Substitutions in a minibinder against a Bacillales cytoplasmic protein

An arginine at the very end of the target chain marks one edge of the binding site, offering both a positive charge and a long side chain to pack against. The target is a cytoplasmic protein from Bacillales, possibly one domain of it, and the rest of the site is mostly helical. All structures and binding effects described here are computed, and none comes from experiment.

Target sequence: MQYNDQMKNRVKRVEGQVRALLRMMEEEKDCKDLVAQMSAARNALDRTIGLVVSTNLEHCVREQITKGEGTEELIQEAVNLLVKSR

Starting binder, 83 residues: NELREKIERLLENMPSMSEEELKRSFASIFMKIIKSLAESSGEGGEEDLSRLFKLFRDFIVALFADDYEGAEEALEEFLEMAQ

This is the structural model for those sequences.
């Protein structure tokens, strides 16, 4: 699958959030503040997963519309990935 | 018309459904709508198709973030398109 800049930028933001978590731990920040920031990073990655799996399904469906065959199995796999993710 | 009723039922039942049930139900409805549009569509079909995929994406991303208000908004926009 081709991954666009929107997807990559979201992952970059999560990367930054994880690095900030390490600094918070080194600075001995309050546990509630750390967990809240961890939850924010997890949610940001979850939104990225949603973007990836829904975009993957769109790609498969558009290919079926263009070609008309050979894509039904891929569409079912894309739906299963979307449903089973997270 | 039948598909619109299924979306309305989905909106009504969202609070009592699991995330897996929501994703599976909407994906099923969405796939039927896309297939129907692709079979009947002519010149305006790509614009409608792009808008449907945007709404689908918005719904899924919202669910993955536990943003159920955002998911409801996406479904409501979907109903407006189906008129």
């Amino acid at each position: 699958m081709q991954y666009n800049d929107q997807m990559k930028n979201r992952v970059k933001r999560v990367e930054g959030q994880v690095r900030a978590l390490l600094r918070m731990m080194e600075e001995e920040k309050d546990c509630k503040d750390l967990v809240a920031q961890m939850s924010a990073a997890r949610n940001a990655l979850d939104r990225t997963i949603g973007l990836v799996v829904s975009t993957n399904l769109e790609h498969c469906v558009r290919e079926q519309i263009t070609k008309g065959e050979g894509t039904e199995e891929l569409i079912q796999e894309a739906v299963n990935l979307l449903v089973k993710s997270r | 018309n039948e598909l619109r009723e299924k979306i309305e039922r989905l909106l009504e039942n969202m609070p009592s459904m699991s995330e897996e049930e929501l994703k599976r139900s909407f994906a099923s409805i969405f796939m039927k709508i896309i297939k129907s549009l692709a079979e009947s569509s002519g010149e305006g079909g790509e614009e409608d198709l792009s808008r449907l995929f945007k709404l689908f994406r918005d719904f899924i991303v919202a669910l993955f973030a536990d943003d159920y208000e955002g998911a409801e908004e996406a479904l409501e926009e979907f109903l407006e398109m189906a008129q």

The binder meets the target mainly through its second and third helices. Its Phe53, Phe56, Ile60 and Phe64 form a nonpolar stripe along helix 3. Binder Glu19 and Asp66 form salt bridges with the target's terminal Arg86, while binder Glu46 and Arg57 pair with target Arg62 and Glu58, respectively. Each trial makes substitutions in the template, meaning the best binder so far, and is judged against it.

Trial 1 puts serine in place of Met31, and predicted affinity decreases sharply. The methionine, on helix 2, rests against target Val61 and Ile75, whereas the variant cannot be placed reliably on the target. A small polar side chain probably leaves too little nonpolar contact in this setting.

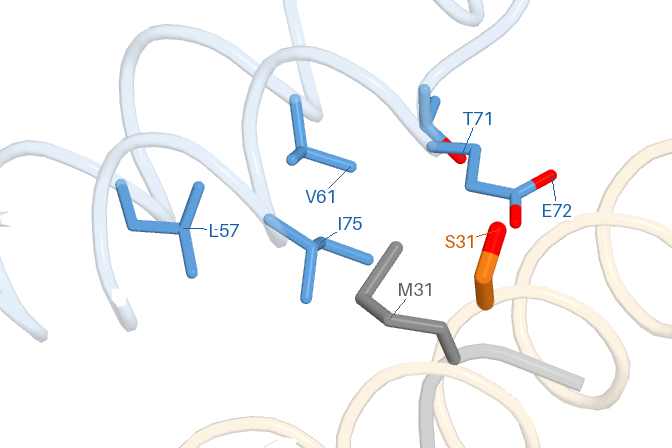
Serine in place of Met31 near target Val61 and Ile75, with the old side chain gray, the new one orange and target residues blue. The close-ups each come from a single predicted structure, whose polar contacts are dashed; the text follows the consensus of the predictions, so the two can differ.

Trial 2 combines glutamine in place of Glu46 with phenylalanine in place of Arg57, and scores far below the template. No dependable bound arrangement emerges. The substitutions remove the helix 3 charges that pair with target Arg62 and Glu58, a plausible cause, although their effects cannot be separated.

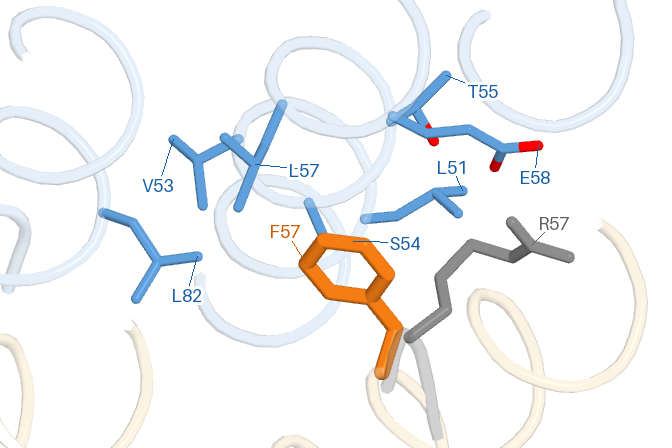
Phenylalanine in place of Arg57, overlaid on the earlier design's pose, near target Leu51, Ser54 and Glu58.

In trial 3, with leucine in place of both Lys23 and Ala38 on helix 2, the modelled interface improves. Leu23 gives up the lysine's hydrogen bonds to the target backbone but still touches target Leu82 and Val83, and Leu38 offers a larger side chain to target Ile65. Both plausibly suit these nonpolar partners, though neither is tested alone. Among other shifts, binder Arg24 gains a hydrogen bond to target Asn80, and binder Phe30 reaches target Ile75. This variant becomes the template.

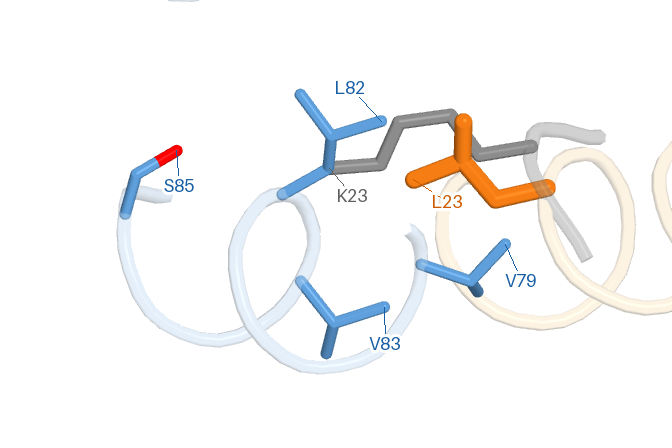
Leucine in place of Lys23, beside target Val79, Leu82, Val83 and Ser85.

Trial 4 introduces aspartate in place of Glu19 and glutamine in place of Glu20, and predicted affinity decreases. Gln20 maintains contact with target Val83. Asp19 keeps the salt bridge to target Arg86 but no longer packs against it, so the shorter reach may contribute.

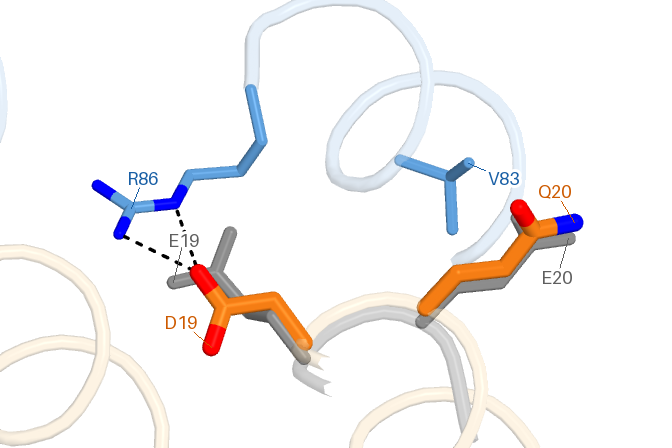
Aspartate in place of Glu19 and glutamine in place of Glu20, with target Val83 and Arg86.

With leucine in place of Phe30 and methionine in place of Phe64, trial 5 scores about level with the template. Leu30 still meets target Ile75. Met64, at the end of helix 3, retains target Asp46, Leu82 and Arg86 as neighbours, loses Gly50 and adds a backbone hydrogen bond to Arg86. Gains and losses may cancel, and neither substitution is kept from this trial.

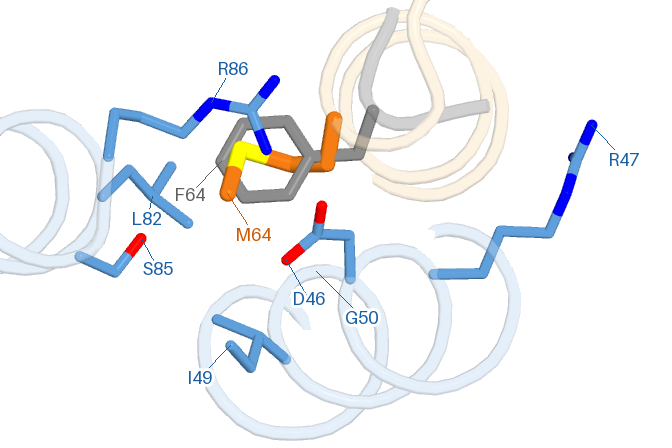
Methionine in place of Phe64, among target Asp46, Gly50, Leu82 and Arg86.

Trial 6 pairs aspartate in place of Glu19 with tyrosine in place of Phe64, and the modelled interface deteriorates markedly. Tyr64 adds hydrogen bonds to target Ser85 and the backbone of Leu82, while Asp19 again loses its packing against target Arg86. The shorter acid or the cost of burying a hydroxyl may outweigh the new bonds.

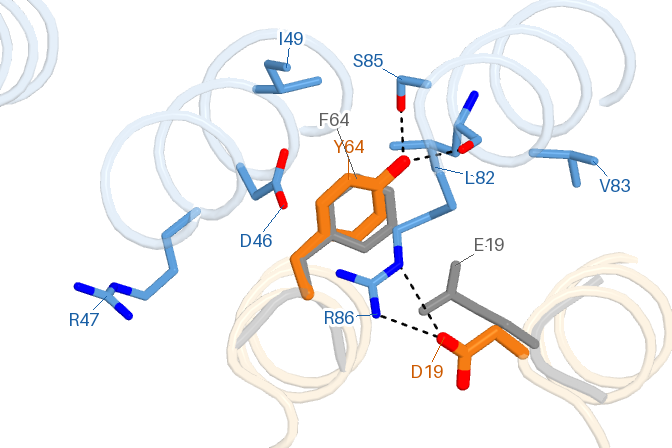
Tyrosine in place of Phe64 and aspartate in place of Glu19, near target Leu82, Ser85 and Arg86.

Valine in place of Arg57, in trial 7, is expected to hurt. The arginine lies along target Leu51 and Ser54 and pairs with Glu58, whereas valine reaches only Ser54. Binder Asp66 also loses its salt bridge to target Arg86. Both length and positive charge appear useful at position 57.

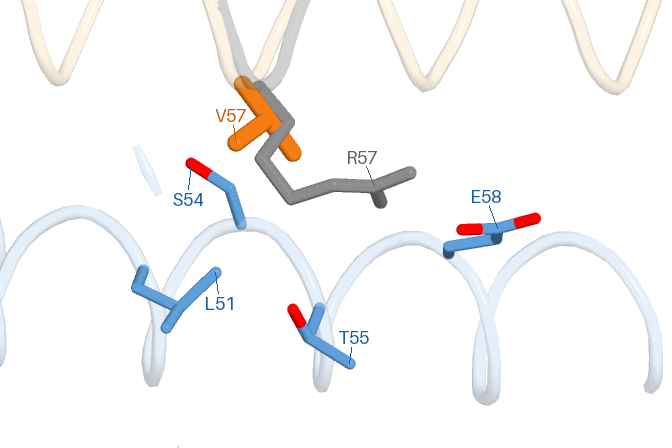
Valine in place of Arg57, facing target Leu51, Ser54 and Glu58.

Trial 8 puts tyrosine in place of both Phe53 and Val61 on helix 3, and the binder is much less likely to bind, by the model. Tyr53 keeps the same target partners, Glu58, Val61 and Arg62. Tyr61 contacts target Arg47 instead of Leu51, which also loses contact with binder Arg57. Uncovering that leucine may matter, but either tyrosine could be responsible.

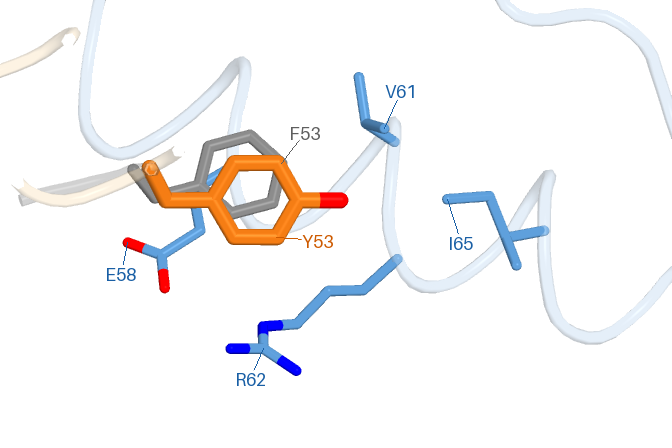
Tyrosine in place of Phe53, with target Glu58, Val61, Arg62 and Ile65.

In trial 9, tryptophan in place of Ile60 greatly decreases predicted affinity. Either side chain touches target Gly50 and Leu82, but neighbouring contacts rearrange, and the salt bridge from binder Arg57 to target Glu58 breaks. The bulky ring probably shifts helix 3 where it runs close to the target.

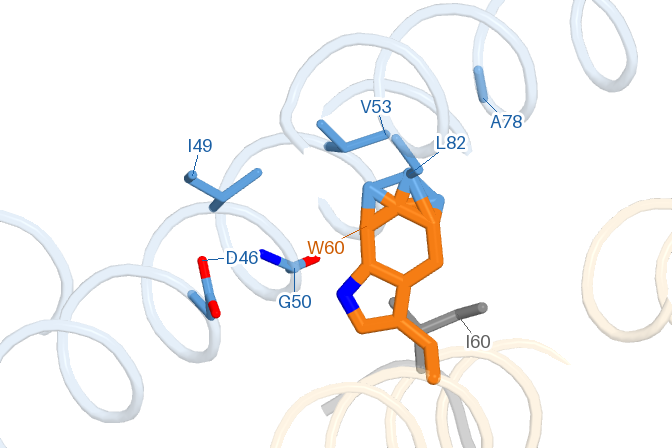
Tryptophan in place of Ile60, near target Ile49, Gly50 and Leu82.

Trial 10, with phenylalanine in place of Leu23, scores far below the template. Leucine contacts target Leu82 and Val83, while the ring keeps only Val83. This suggests that shape matters here as well as nonpolar character.

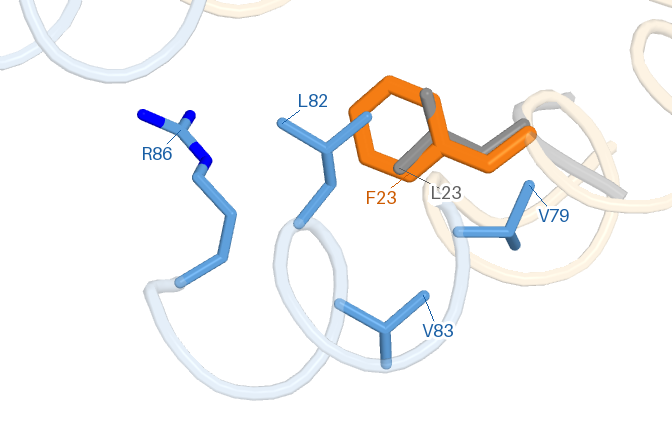
Phenylalanine in place of Leu23, beside target Leu82 and Val83.

Trial 11 uses glutamine in place of Glu19 and histidine in place of Arg57, and the modelled interface deteriorates severely. Salt bridges to target Arg86 and Glu58 give way to hydrogen bonds with Arg86 and Ser54, and binder Asp66 loses its pairing with target Arg86 too. Neutral hydrogen bonds seem to be poor replacements for this set of charge pairs.

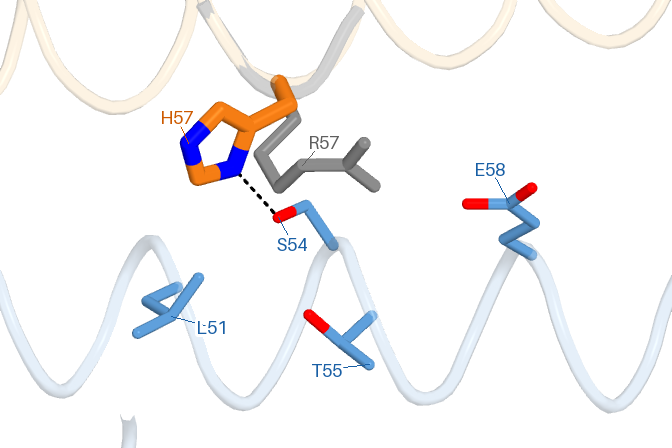
Histidine in place of Arg57, facing target Leu51, Ser54 and Glu58.

With tryptophan in place of Ala65 in trial 12, predicted affinity decreases. Both residues lie against target Arg47 from the tip of helix 3. The added bulk finds no new partner, and the contacts do not explain the decline.

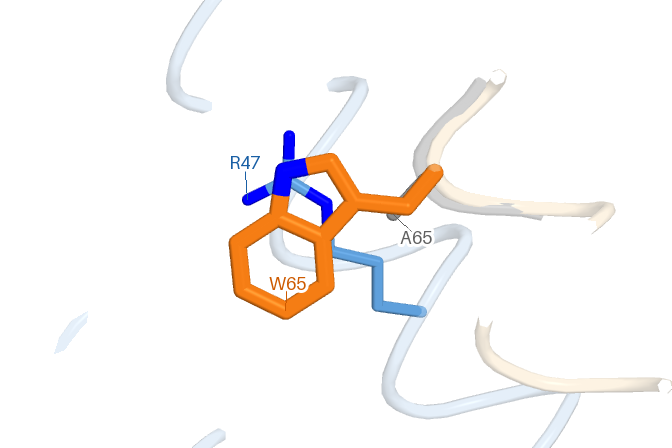
Tryptophan in place of Ala65, next to target Arg47.

In trial 13, alanine in place of Arg24 together with aspartate in place of Glu46 is expected to hurt considerably. Arg24 packs against target Val79 and hydrogen bonds to Asn80, whereas alanine makes no lasting contact. Asp46 preserves the salt bridge to target Arg62. Losing the arginine is thus the likelier cause, though it is not isolated.

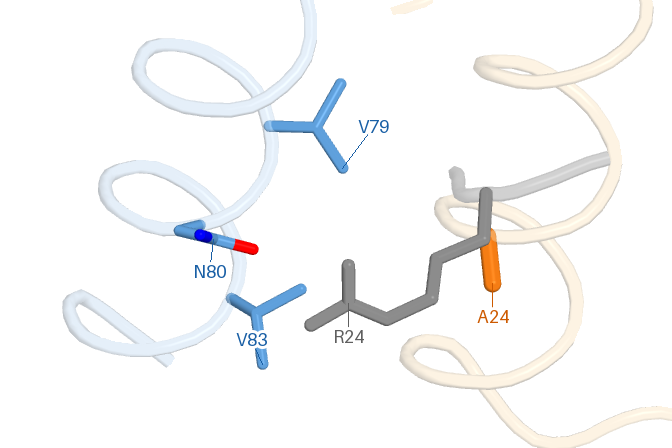
Alanine in place of Arg24, near target Val79, Asn80 and Val83.

Trial 14 puts asparagine in place of Glu20 and scores below the template. Contact with target Val83 persists, while the distant binder Phe53 loses touch with target Arg62. The local contacts offer no clear explanation.

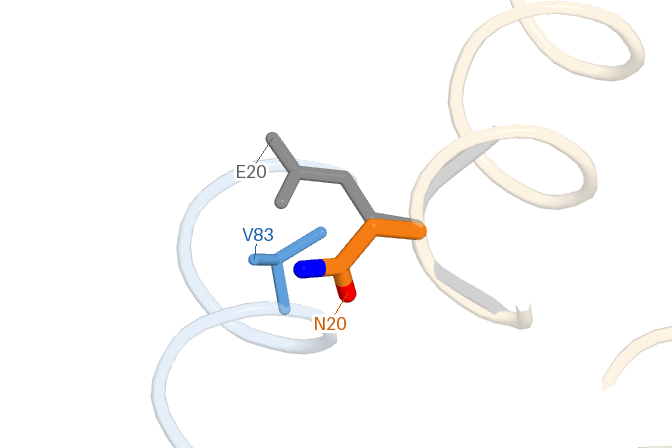
Asparagine in place of Glu20, next to target Val83.

With valine in place of Ala27 and aspartate in place of Phe64, the trial 15 variant is far less likely to bind, by the model. Its position on the target is uncertain. Aspartate would bring a negative charge near target Asp46 while removing nonpolar packing, and valine might crowd target Val79, which Ala27 already touches.

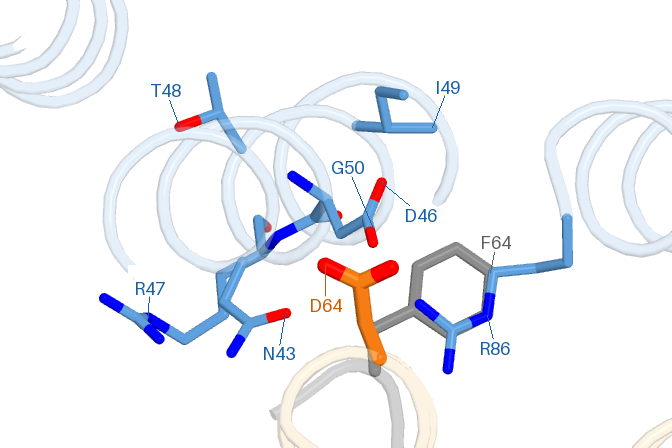
Aspartate in place of Phe64, overlaid on the earlier design's pose, near target Asp46, Ile49 and Arg86.

Trial 16 combines serine in place of Met31 with methionine in place of Phe64, and predicted affinity increases. Ser31 only grazes target Glu72 and Ile75, against which Met31 packs. Met64 exchanges target Gly50 for Ile49 and makes a backbone hydrogen bond to Arg86, while binder Val61 gains target Arg47 and Gly50. A flexible methionine may let helix 3 settle more closely. Yet Ser31 alone scores far below the starting design, and Met64 with Leu30 is neutral, so the effects appear to depend on context. Both substitutions enter the template.

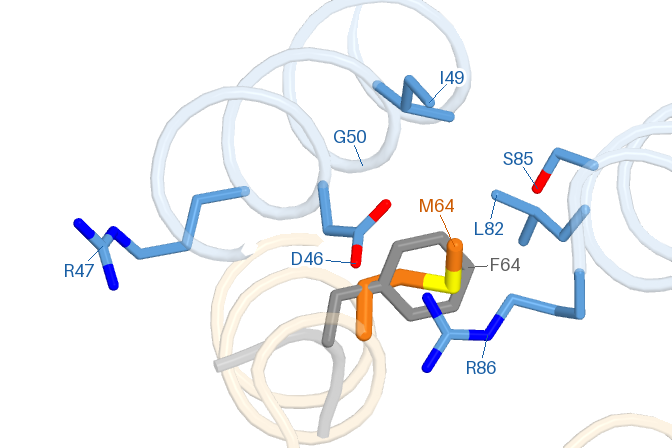
Methionine in place of Phe64, among target Asp46, Ile49, Leu82 and Arg86.

In trial 17, with histidine in place of Arg24 and tryptophan in place of Met64, the modelled interface deteriorates greatly. His24 makes only glancing contact and lacks the hydrogen bond to target Asn80. Trp64 keeps the methionine's packing partners but loses the backbone hydrogen bond to target Arg86. Reduced reach at one position and excess bulk at the other may both contribute.

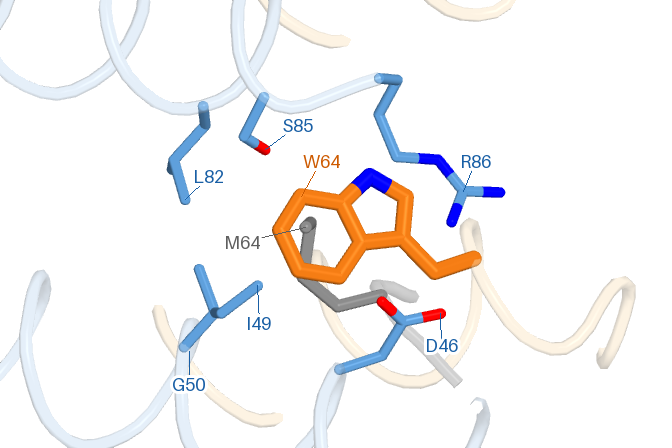
Tryptophan in place of Met64, among target Asp46, Ile49, Leu82 and Arg86.

Glycine in place of Ala65, in trial 18, is expected to help. The alanine's contact with target Arg47 gives way to a backbone hydrogen bond with target Asn43. Glycine's conformational freedom probably lets the end of helix 3 turn toward this partner, and the substitution is kept.

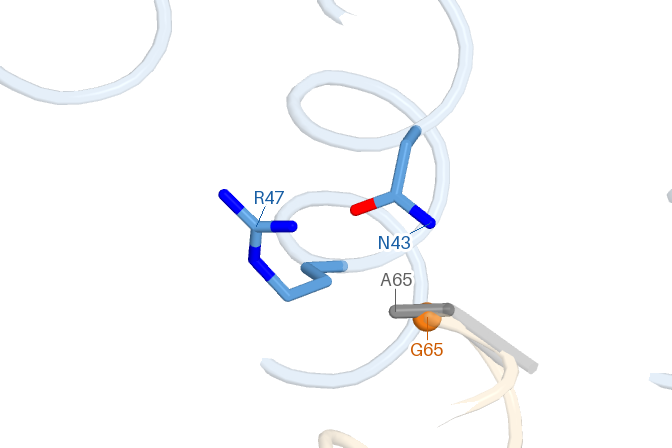
Glycine in place of Ala65, near target Asn43 and Arg47.

The trial 18 variant is the best design overall and scores far above the start. It carries Leu23, Ser31, Leu38, Met64 and Gly65, and its interface is predicted with confidence.

Final sequence: NELREKIERLLENMPSMSEEELLRSFASIFSKIIKSLLESSGEGGEEDLSRLFKLFRDFIVALMGDDYEGAEEALEEFLEMAQ

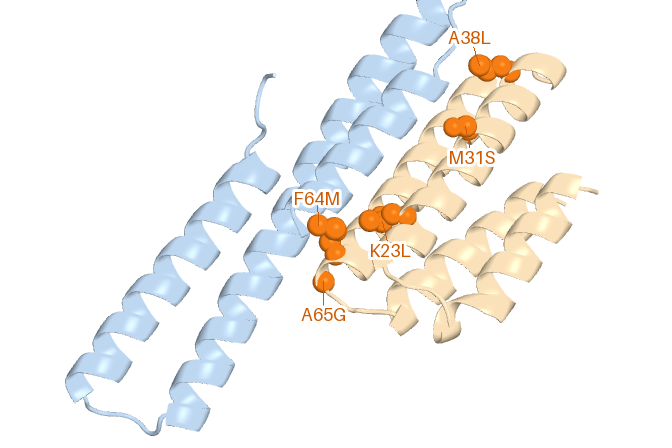
The final complex, with the target pale blue, the binder pale orange and side chains that differ from the start as orange spheres.

Against this target, the predictions favor a nonpolar helix 3 face made of binder Phe53, Phe56, Ile60, Val61 and Met64, covering the target from Ile49 to Val61 along with Leu82. Phenylalanine also serves at position 64. On helix 2 they favor the pair of leucines at 23 and 38, facing target Leu82 and Ile65. Around this core they prefer charged binder residues: Glu19 and Asp66 for target Arg86, Glu46 for target Arg62, Arg24 for target Asn80, and Glu20 beside target Val83. Binder Arg57 is also preferred, lying along target Leu51 and Ser54, although its salt bridge is absent from the final model. Glycine suits position 65, while serine at 31 is favored only in the later design, alongside Met64.

The predictions disfavor large aromatic rings at binder positions 23, 60 and 65, and variants that shorten or neutralize the charged residues at the rim. Tyrosine, tryptophan and aspartate at 64 also appear best avoided, though each is tested only with another substitution.